# Editing a minibinder against the Clp protease proteolytic subunit

The target was the proteolytic subunit of the ATP-dependent Clp protease, and the starting design was an 80-residue minibinder.

Target sequence: MKTLKFNGTIIPDALGPVYDFIKRSNVTPKTMTDFLENAKGEDVLLSMSSGGGEITAASDMYTALKKYPGKVNVEITGNSASAATIVMLGADHVAISPSASVMIHNVQSGAQGDYRDLGNEAGASKNLSEGFAEMYAQKMNKSIDEVKELMDATTWYNAKQAKEAGLVDEIMFESAPMMVASDDLLLSDEAVSKINALMQNDKEPTMNIEFNPEQMKQLTNMIDEKIAAVKAEFEVNNSADKPLKNQKFKPMFGGIK

Starting design: SNAKPQVIRYIDEDGDQITIVIFKYDEDGEPSKNPQGPLQPGEILVVLIIVRNPDQERITIYRLVVQDDGSFKEVPFIWQ

In silico complex, binder last:
Amino acid sequence: MKTLKFNGTIIPDALGPVYDFIKRSNVTPKTMTDFLENAKGEDVLLSMSSGGGEITAASDMYTALKKYPGKVNVEITGNSASAATIVMLGADHVAISPSASVMIHNVQSGAQGDYRDLGNEAGASKNLSEGFAEMYAQKMNKSIDEVKELMDATTWYNAKQAKEAGLVDEIMFESAPMMVASDDLLLSDEAVSKINALMQNDKEPTMNIEFNPEQMKQLTNMIDEKIAAVKAEFEVNNSADKPLKNQKFKPMFGGIK
Amino acid sequence: SNAKPQVIRYIDEDGDQITIVIFKYDEDGEPSKNPQGPLQPGEILVVLIIVRNPDQERITIYRLVVQDDGSFKEVPFIWQ
Repeated sequence: MKTLKFNGTIIPDALGPVYDFIKRSNVTPKTMTDFLENAKGEDVLLSMSSGGGEITAASDMYTALKKYPGKVNVEITGNSASAATIVMLGADHVAISPSASVMIHNVQSGAQGDYRDLGNEAGASKNLSEGFAEMYAQKMNKSIDEVKELMDATTWYNAKQAKEAGLVDEIMFESAPMMVASDDLLLSDEAVSKINALMQNDKEPTMNIEFNPEQMKQLTNMIDEKIAAVKAEFEVNNSADKPLKNQKFKPMFGGIK
Repeated sequence: SNAKPQVIRYIDEDGDQITIVIFKYDEDGEPSKNPQGPLQPGEILVVLIIVRNPDQERITIYRLVVQDDGSFKEVPFIWQ
């Protein structure tokens, strides 16, 4: 059975080089489609540990999984949170490690402009969240209203809770020794090899974009606004003496690490 | 012909380390093959901003589309 390591942030294909530059684990629609093409209709396994990511990429992966003619299995090893759960819903069978977790919440986005731009973005985010609520409702065999409440609350499930809620089908290792599952440490090398190959290509030219004065002014203003917003998050995080239980987790792409 | 991104580094007034990384894509969303020169309408920039102090590091990213008049329009990513 071919296995894809589904680890890290879900990103669009275009952001692959960005995440590789900062050495952050990621999965792209191209990674998914290349994997499925190489599996040639045989049953597959996704070994998942992901906090989520970009929704369009997750939707593309979900669609690719639903179109795949073989059986799709998911094993949640660390977590399946946010957009990662949309990819998880593309599976025929979902197993979870006893130490892992699942989280569902509403779509997050932002807008700039007047009240019409903000209103349009709020409407789009609501429509997407409602579509995901329908998908969760079918998997969990719950009403859409019930799921919307769970998404509003940013609900975290441990392995038992996820199975009881119907988000996963099975808890791993309930009848099998854990020592047999730990085949070796060789499963970690693909990402390292990819990063090393990129870093060894020293002959590629560096981008030297020419900005006119108006572009430079606009870019500088936008960058300064983004820096100020990030520093405001530093102040909020530094003022918290104790982490709140059931605290909302930020996506890895929107968070530093 | 995947050119390395443009990198700008400085320390700001607060002593925080700022790194700005700019990736350029053509109007079809493919990595740009033209590593130098002025921006063309329809080209896409992905701008990565890394803000670091001794205790924390934050990364934010946004996408800009070059307009016909040379200005930028931000086209946000949708995250979950």

Every structure and effect on binding described here was a computed estimate, and none was measured.

The starting design laid its strands against target helices. Binder I18, I20, I49 and V51 covered a hydrophobic stripe formed by target I223, I227, V230 and F234, while binder D12, D14 and D16 formed salt bridges with target K231. Binder F72 rested against target F211, Q215 and Q218. Binder V21, F23, V46 and I61 met another patch around target L15, V18 and F21, and the binder's tail, F77 to Q80, made backbone hydrogen bonds with target G53, I55 and Q108.

Each step edited the template, meaning the best design so far, and was judged against it.

1. K4H and Q56L together left the predicted stability of the complex essentially unchanged. In a binder loop, H4 kept the lysine's backbone hydrogen bond to target M207, lost the one to P205, and leaned on target P205 and T206. On strand 4, L56 touched target F234 just as the glutamine had, so the more hydrophobic side chain found no new partner. Neither edit was kept.

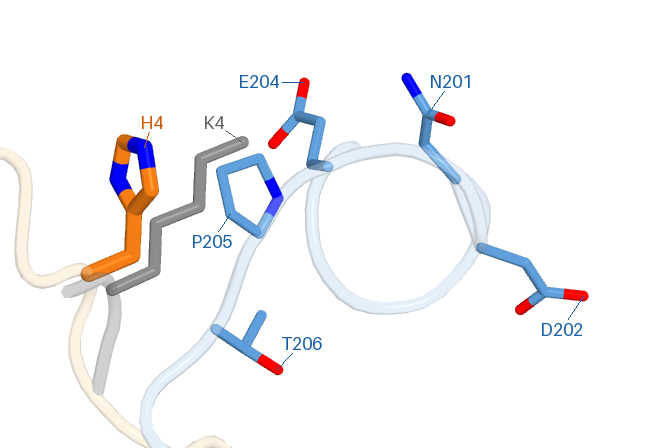
K4H is shown beside target D202, P205 and T206, with the old side chain gray, the new one orange and target residues blue. Each close-up shows one of several predicted models, with close polar atoms joined by dashes; the text counts only contacts that most of the models share.

2. In the prediction, Y62Q appeared to be neutral. The tyrosine on strand 4 had lain against target K226, and glutamine did the same. Either side chain can rest along the hydrocarbon stem of a lysine, which suggested that this contact did not need an aromatic ring. The template retained Y62.

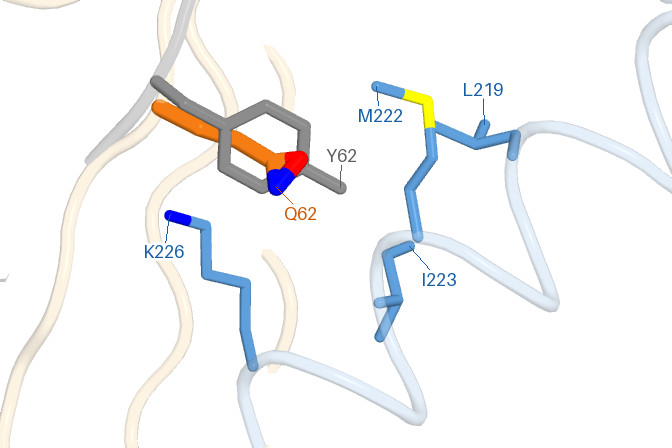
Y62Q is shown with target L219, M222, I223 and K226.

3. G37L was computed to be an affinity-neutral change. The loop glycine had made backbone hydrogen bonds with target N208 and E210, whereas leucine found no lasting contact, and the binder shifted its position. Binder A3 also lost its hold on target P205 and M207, while binder Q6 settled against target I209. The contacts did not explain why these losses cost so little. The edit was dropped.

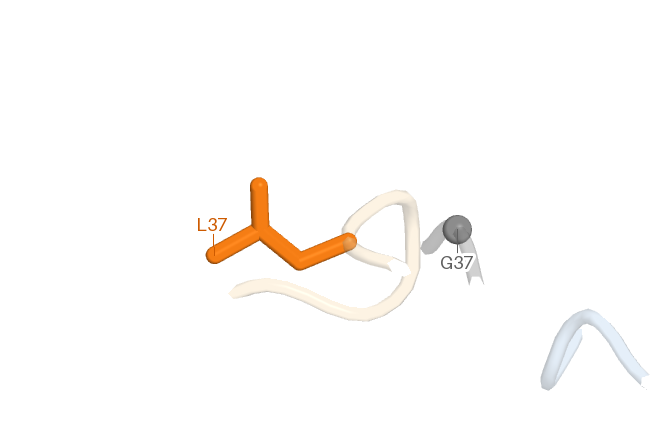
G37L is shown with the old binder overlaid on the new pose and no target residue near enough to draw.

4. With I61F and I78R, the complex was expected to be about as stable as before. On strand 4, F61 kept target L15 and exchanged target F253 for Y19. In the tail, R78 preserved the backbone hydrogen bond to target I55 but traded hydrophobic contact with target I55 and L128 for a salt bridge to E121. Gains and losses may have balanced, and the template stayed as it was.

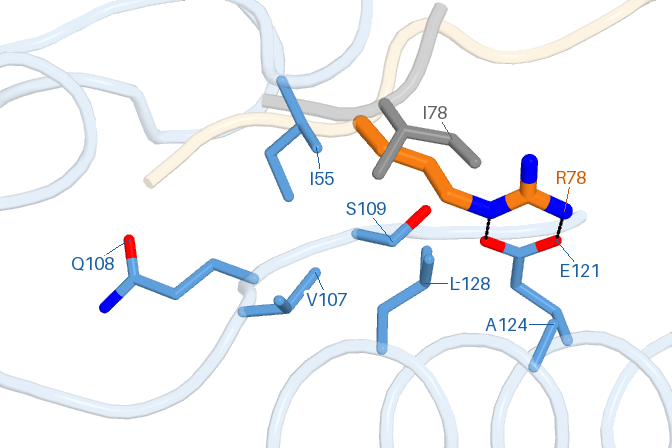
I78R is shown among target I55, Q108, E121 and L128.

5. Relative to the template, V46M and R58D made the predicted interaction stronger. On strand 3, the longer, flexible methionine reached target V18 as well as L15, plausibly filling that hydrophobic patch better. On strand 4, D58 kept the arginine's contacts with target V230 and F234 but brought a negative charge near target E233, normally a liability. Elsewhere, binder E74 lost its salt bridge to target K226, which binder T60 now touched. Neither edit was tested alone, so the gain belonged to the pair, and both entered the template.

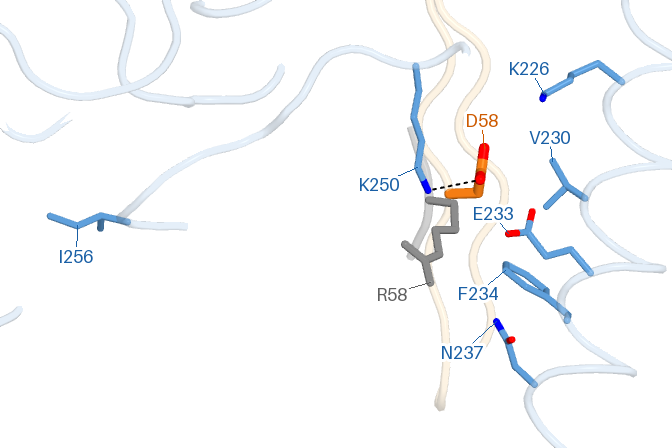
R58D is shown with target V230, E233 and F234.

6. D58W and I59Q destabilized the modelled complex. Tryptophan removed the like-charge pairing with target E233 and still touched target V230 and F234. Next along strand 4, Q59 only grazed target I22 and R24, as the isoleucine had. However, binder E57 lost its salt bridge to target R24, and binder T60 left target K226. The added bulk or the new polar group may have unsettled the strand. Both edits were discarded.

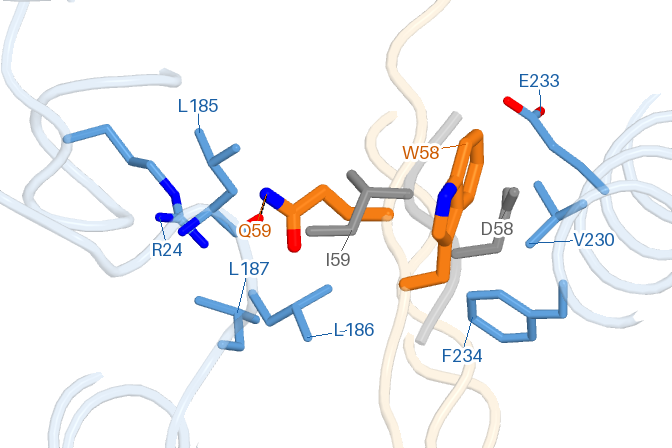
D58W and I59Q are shown near target R24, V230, E233 and F234.

7. Q80A appeared to boost predicted binding. The binder's terminal glutamine had pressed against target I55, S82, A83, H105, V107 and F132. Alanine gave up most of that, but kept the contact with target I55 and the backbone hydrogen bond to G53, and now bonded backbone to backbone with target A83. A small side chain may have let the main chain seat more comfortably in a tight site. Q80A was carried forward.

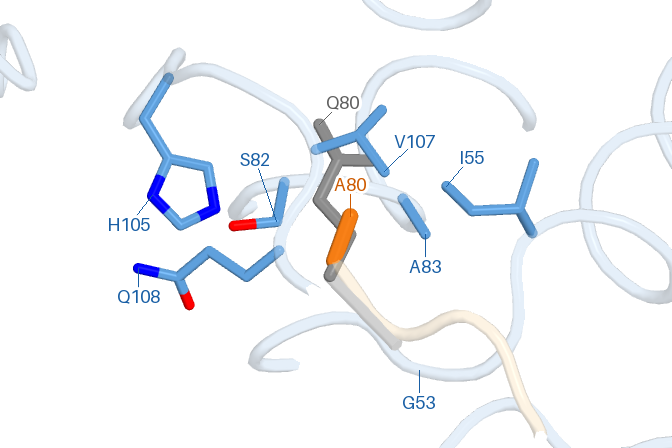
Q80A is shown with target G53, I55, S82, A83 and H105.

8. The combination of R9L and R52M was predicted to reduce affinity. R9, on strand 1, had only brushed target F21, and leucine made no persistent contact. Position 52, on strand 3, had no regular target partner before or after. Binder L48 lost its contact with target F21, but the interface otherwise offered little explanation. The template kept both arginines.

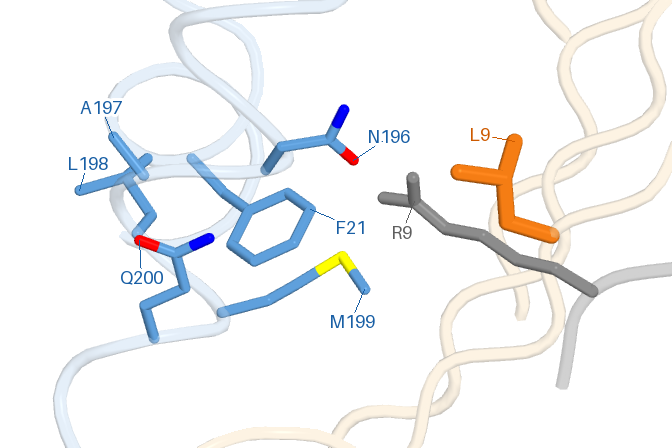
R9L is shown near target F21, L198 and M199.

9. Once the binder acquired I59F, the modelled complex was about as stable as before. Isoleucine had only skimmed target R24, while the larger ring rested on target I22. Other contacts were reshuffled, with binder K4 gaining a salt bridge to target D202 and binder V47 leaving target M222. The new hydrophobic contact brought no evident net benefit, and I59 stayed.

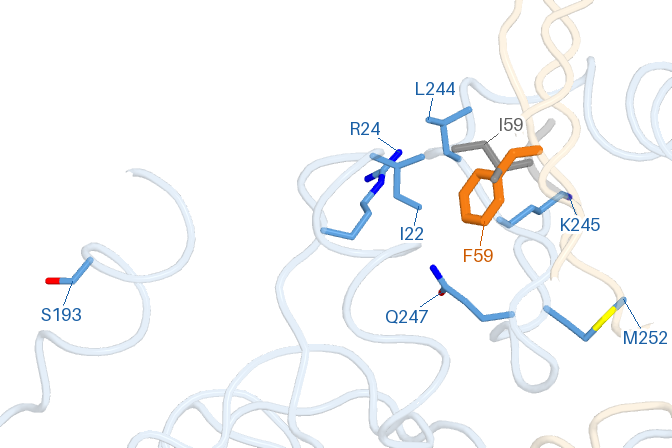
I59F is shown with target I22, R24 and M252.

10. Compared with the template, F72V made the computed interaction weaker. From strand 5, phenylalanine had spanned target F211, Q215, Q218 and L219. Valine held on to target Q218 alone, including the hydrogen bond from the binder's backbone, and binder I22 also parted from target F211. The short, branched side chain probably could not fill the space the ring had occupied, despite being hydrophobic. F72 was retained.

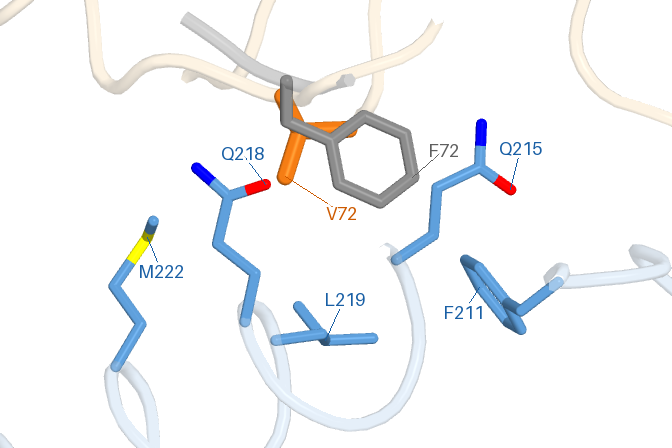
F72V is shown against target F211, Q215, Q218 and L219.

11. V21A stabilized the predicted complex. On strand 2, alanine still touched target F21, and binder T19 now reached that ring too. Farther away, binder V47 met target I223 and binder Q56 formed a hydrogen bond with target N238. Trimming the valine may have let the strand lie closer to the target's aromatic side chain. V21A joined the template.

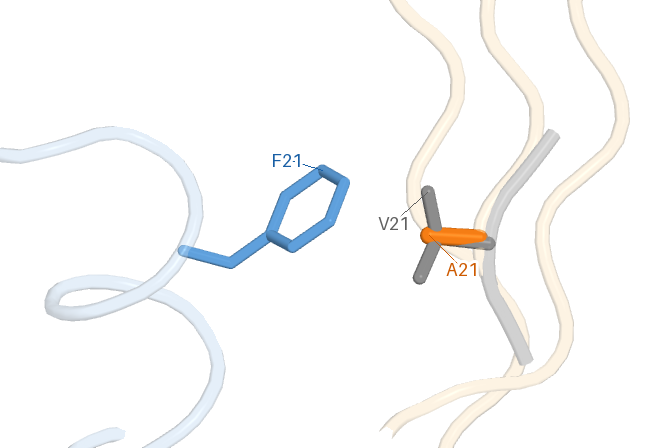
The binder's V21A edit is shown beside target F21.

12. I59F, tried on the updated template, appeared neutral for predicted binding. Here the isoleucine already touched target I22 and I256 and made a backbone hydrogen bond with K257. Phenylalanine kept target I22 but replaced the others with R24 and F253, while binder T19 and M46 lost target F21 and V18, respectively. The ring seemed to swap one set of contacts for another of similar worth, and it was not adopted.

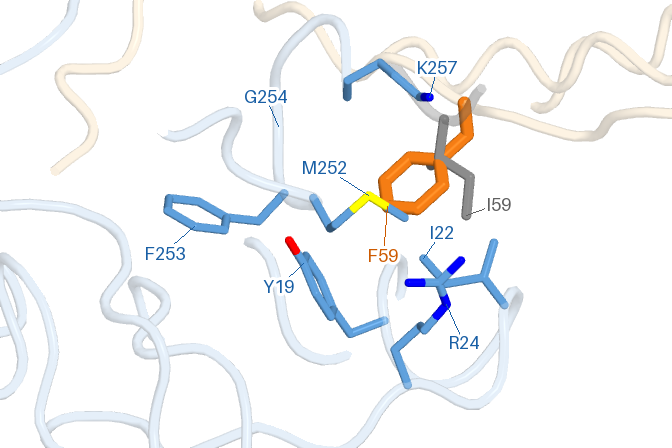
I59F is shown among target I22, R24, F253 and K257.

13. Together, E57Q and P76D were a strongly affinity-reducing change in the prediction. On strand 4, E57 had formed a salt bridge with target R24, which the uncharged glutamine scarcely reached. P76, in the loop leading into the tail, had lightly touched target G110 and E121, and aspartate put a negative charge beside that glutamate. Lost attraction, new repulsion and a loop freed from proline's constraint could all have contributed, but their shares could not be separated. Neither edit was kept.

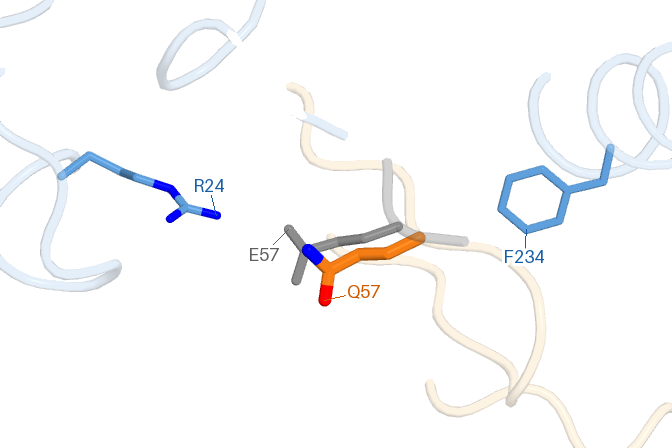
E57Q is shown with target R24 and F234.

14. With V51M in the binder, the complex was expected to remain about equally stable. On strand 3, methionine kept the valine's contacts with target I227, V230 and F234 and extended to K231. Meanwhile, binder D16 and I18 stopped packing against target K231 and I227, respectively. The longer side chain may simply have taken over surface that its neighbours already covered. The template kept V51.

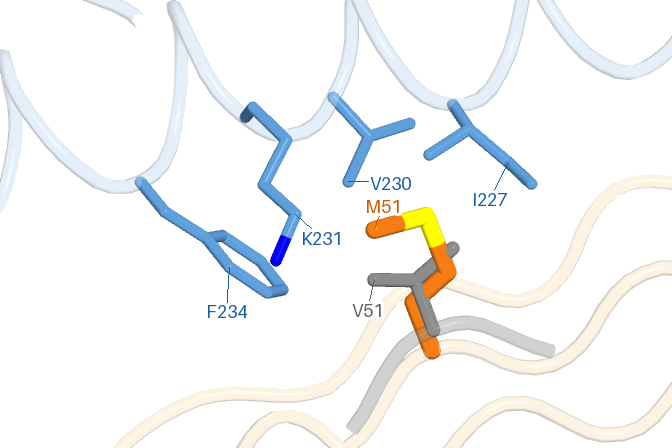
V51M is shown against target I227, V230, K231 and F234.

15. Relative to the template, A3I made the modelled interaction neither stronger nor weaker. In the binder's opening loop, alanine had touched target P205 and M207, whereas isoleucine touched only M207. Binder K4 lost its backbone hydrogen bond to target P205, and binder N2 met target E204. The loop seemed to accommodate extra bulk without profiting from it, and the edit was set aside.

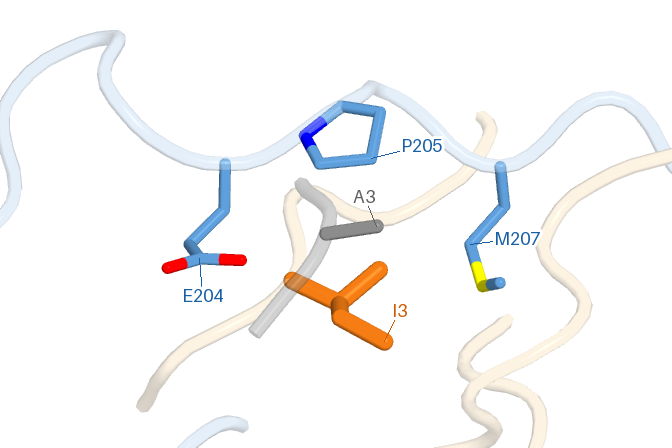
A3I is shown beside target E204, P205 and M207.

16. I78P and A80I greatly destabilized the predicted complex. P78 retained the backbone hydrogen bond to target I55 but lost the side-chain contacts with target I55 and L128. I80 touched much more than alanine had, including target S82, V107 and F132, yet lost the backbone hydrogen bond to target A83. Crowding at position 80 would agree with step 7, although proline's rigidity and lost packing could also have been responsible. Both edits were rejected.

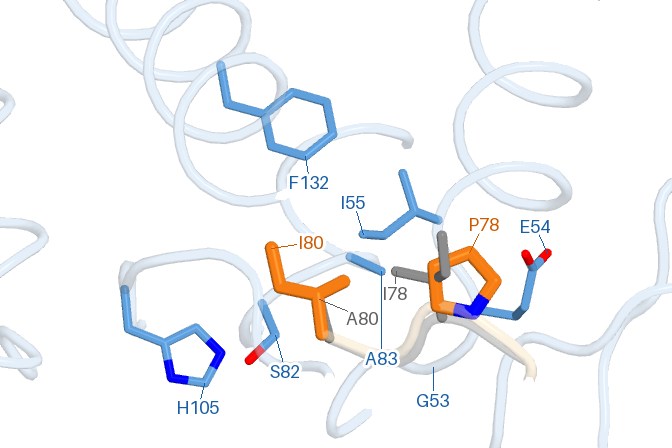
A80I and I78P are shown with target G53, I55, S82, A83 and F132.

The best design overall was the template established at step 11, carrying V21A, V46M, R58D and Q80A. It ranked far above the starting design in predicted binding, and its interface was modelled with confidence.

Final design: SNAKPQVIRYIDEDGDQITIAIFKYDEDGEPSKNPQGPLQPGEILMVLIIVRNPDQEDITIYRLVVQDDGSFKEVPFIWA

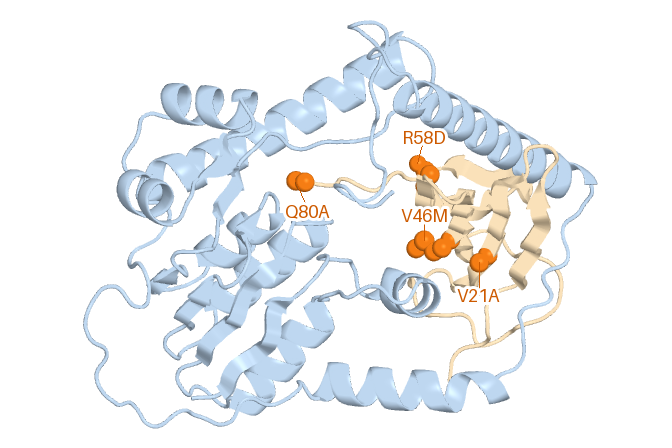
The whole final complex is shown with the target pale blue, the binder pale orange and the side chains from V21A, V46M, R58D and Q80A as orange spheres.

Against this target, the predictions favored hydrophobic strands with side chains sized to each site. Along the target helix from Q215 to F234, binder I18, I20, V47, I49 and V51 supplied aliphatic contacts, and the large ring of binder F72 was preferred to valine. At the patch around target L15, V18 and F21, binder F23, L48 and I61 provided cover, and alanine was preferred to valine at binder position 21. Binder M46 was favored there too, though only tested together with D58. In the binder's tail, the best arrangement combined hydrophobic F77, I78 and W79 with a small A80, whose backbone bonded to target G53 and A83.

The favored design also placed acidic side chains opposite basic ones, with binder D12, D14 and D16 at target K231 and binder E57 at target R24. The predictions argued against shrinking binder F72. On the less direct evidence of paired edits, they also discouraged neutralizing binder E57 while putting an acid near target E121, combining proline at 78 with bulk at 80, pairing W58 with Q59, and replacing both R9 and R52 with hydrophobic residues. Larger side chains at binder positions 3, 51 and 59 brought no predicted gain, so fit appeared to matter more than added bulk.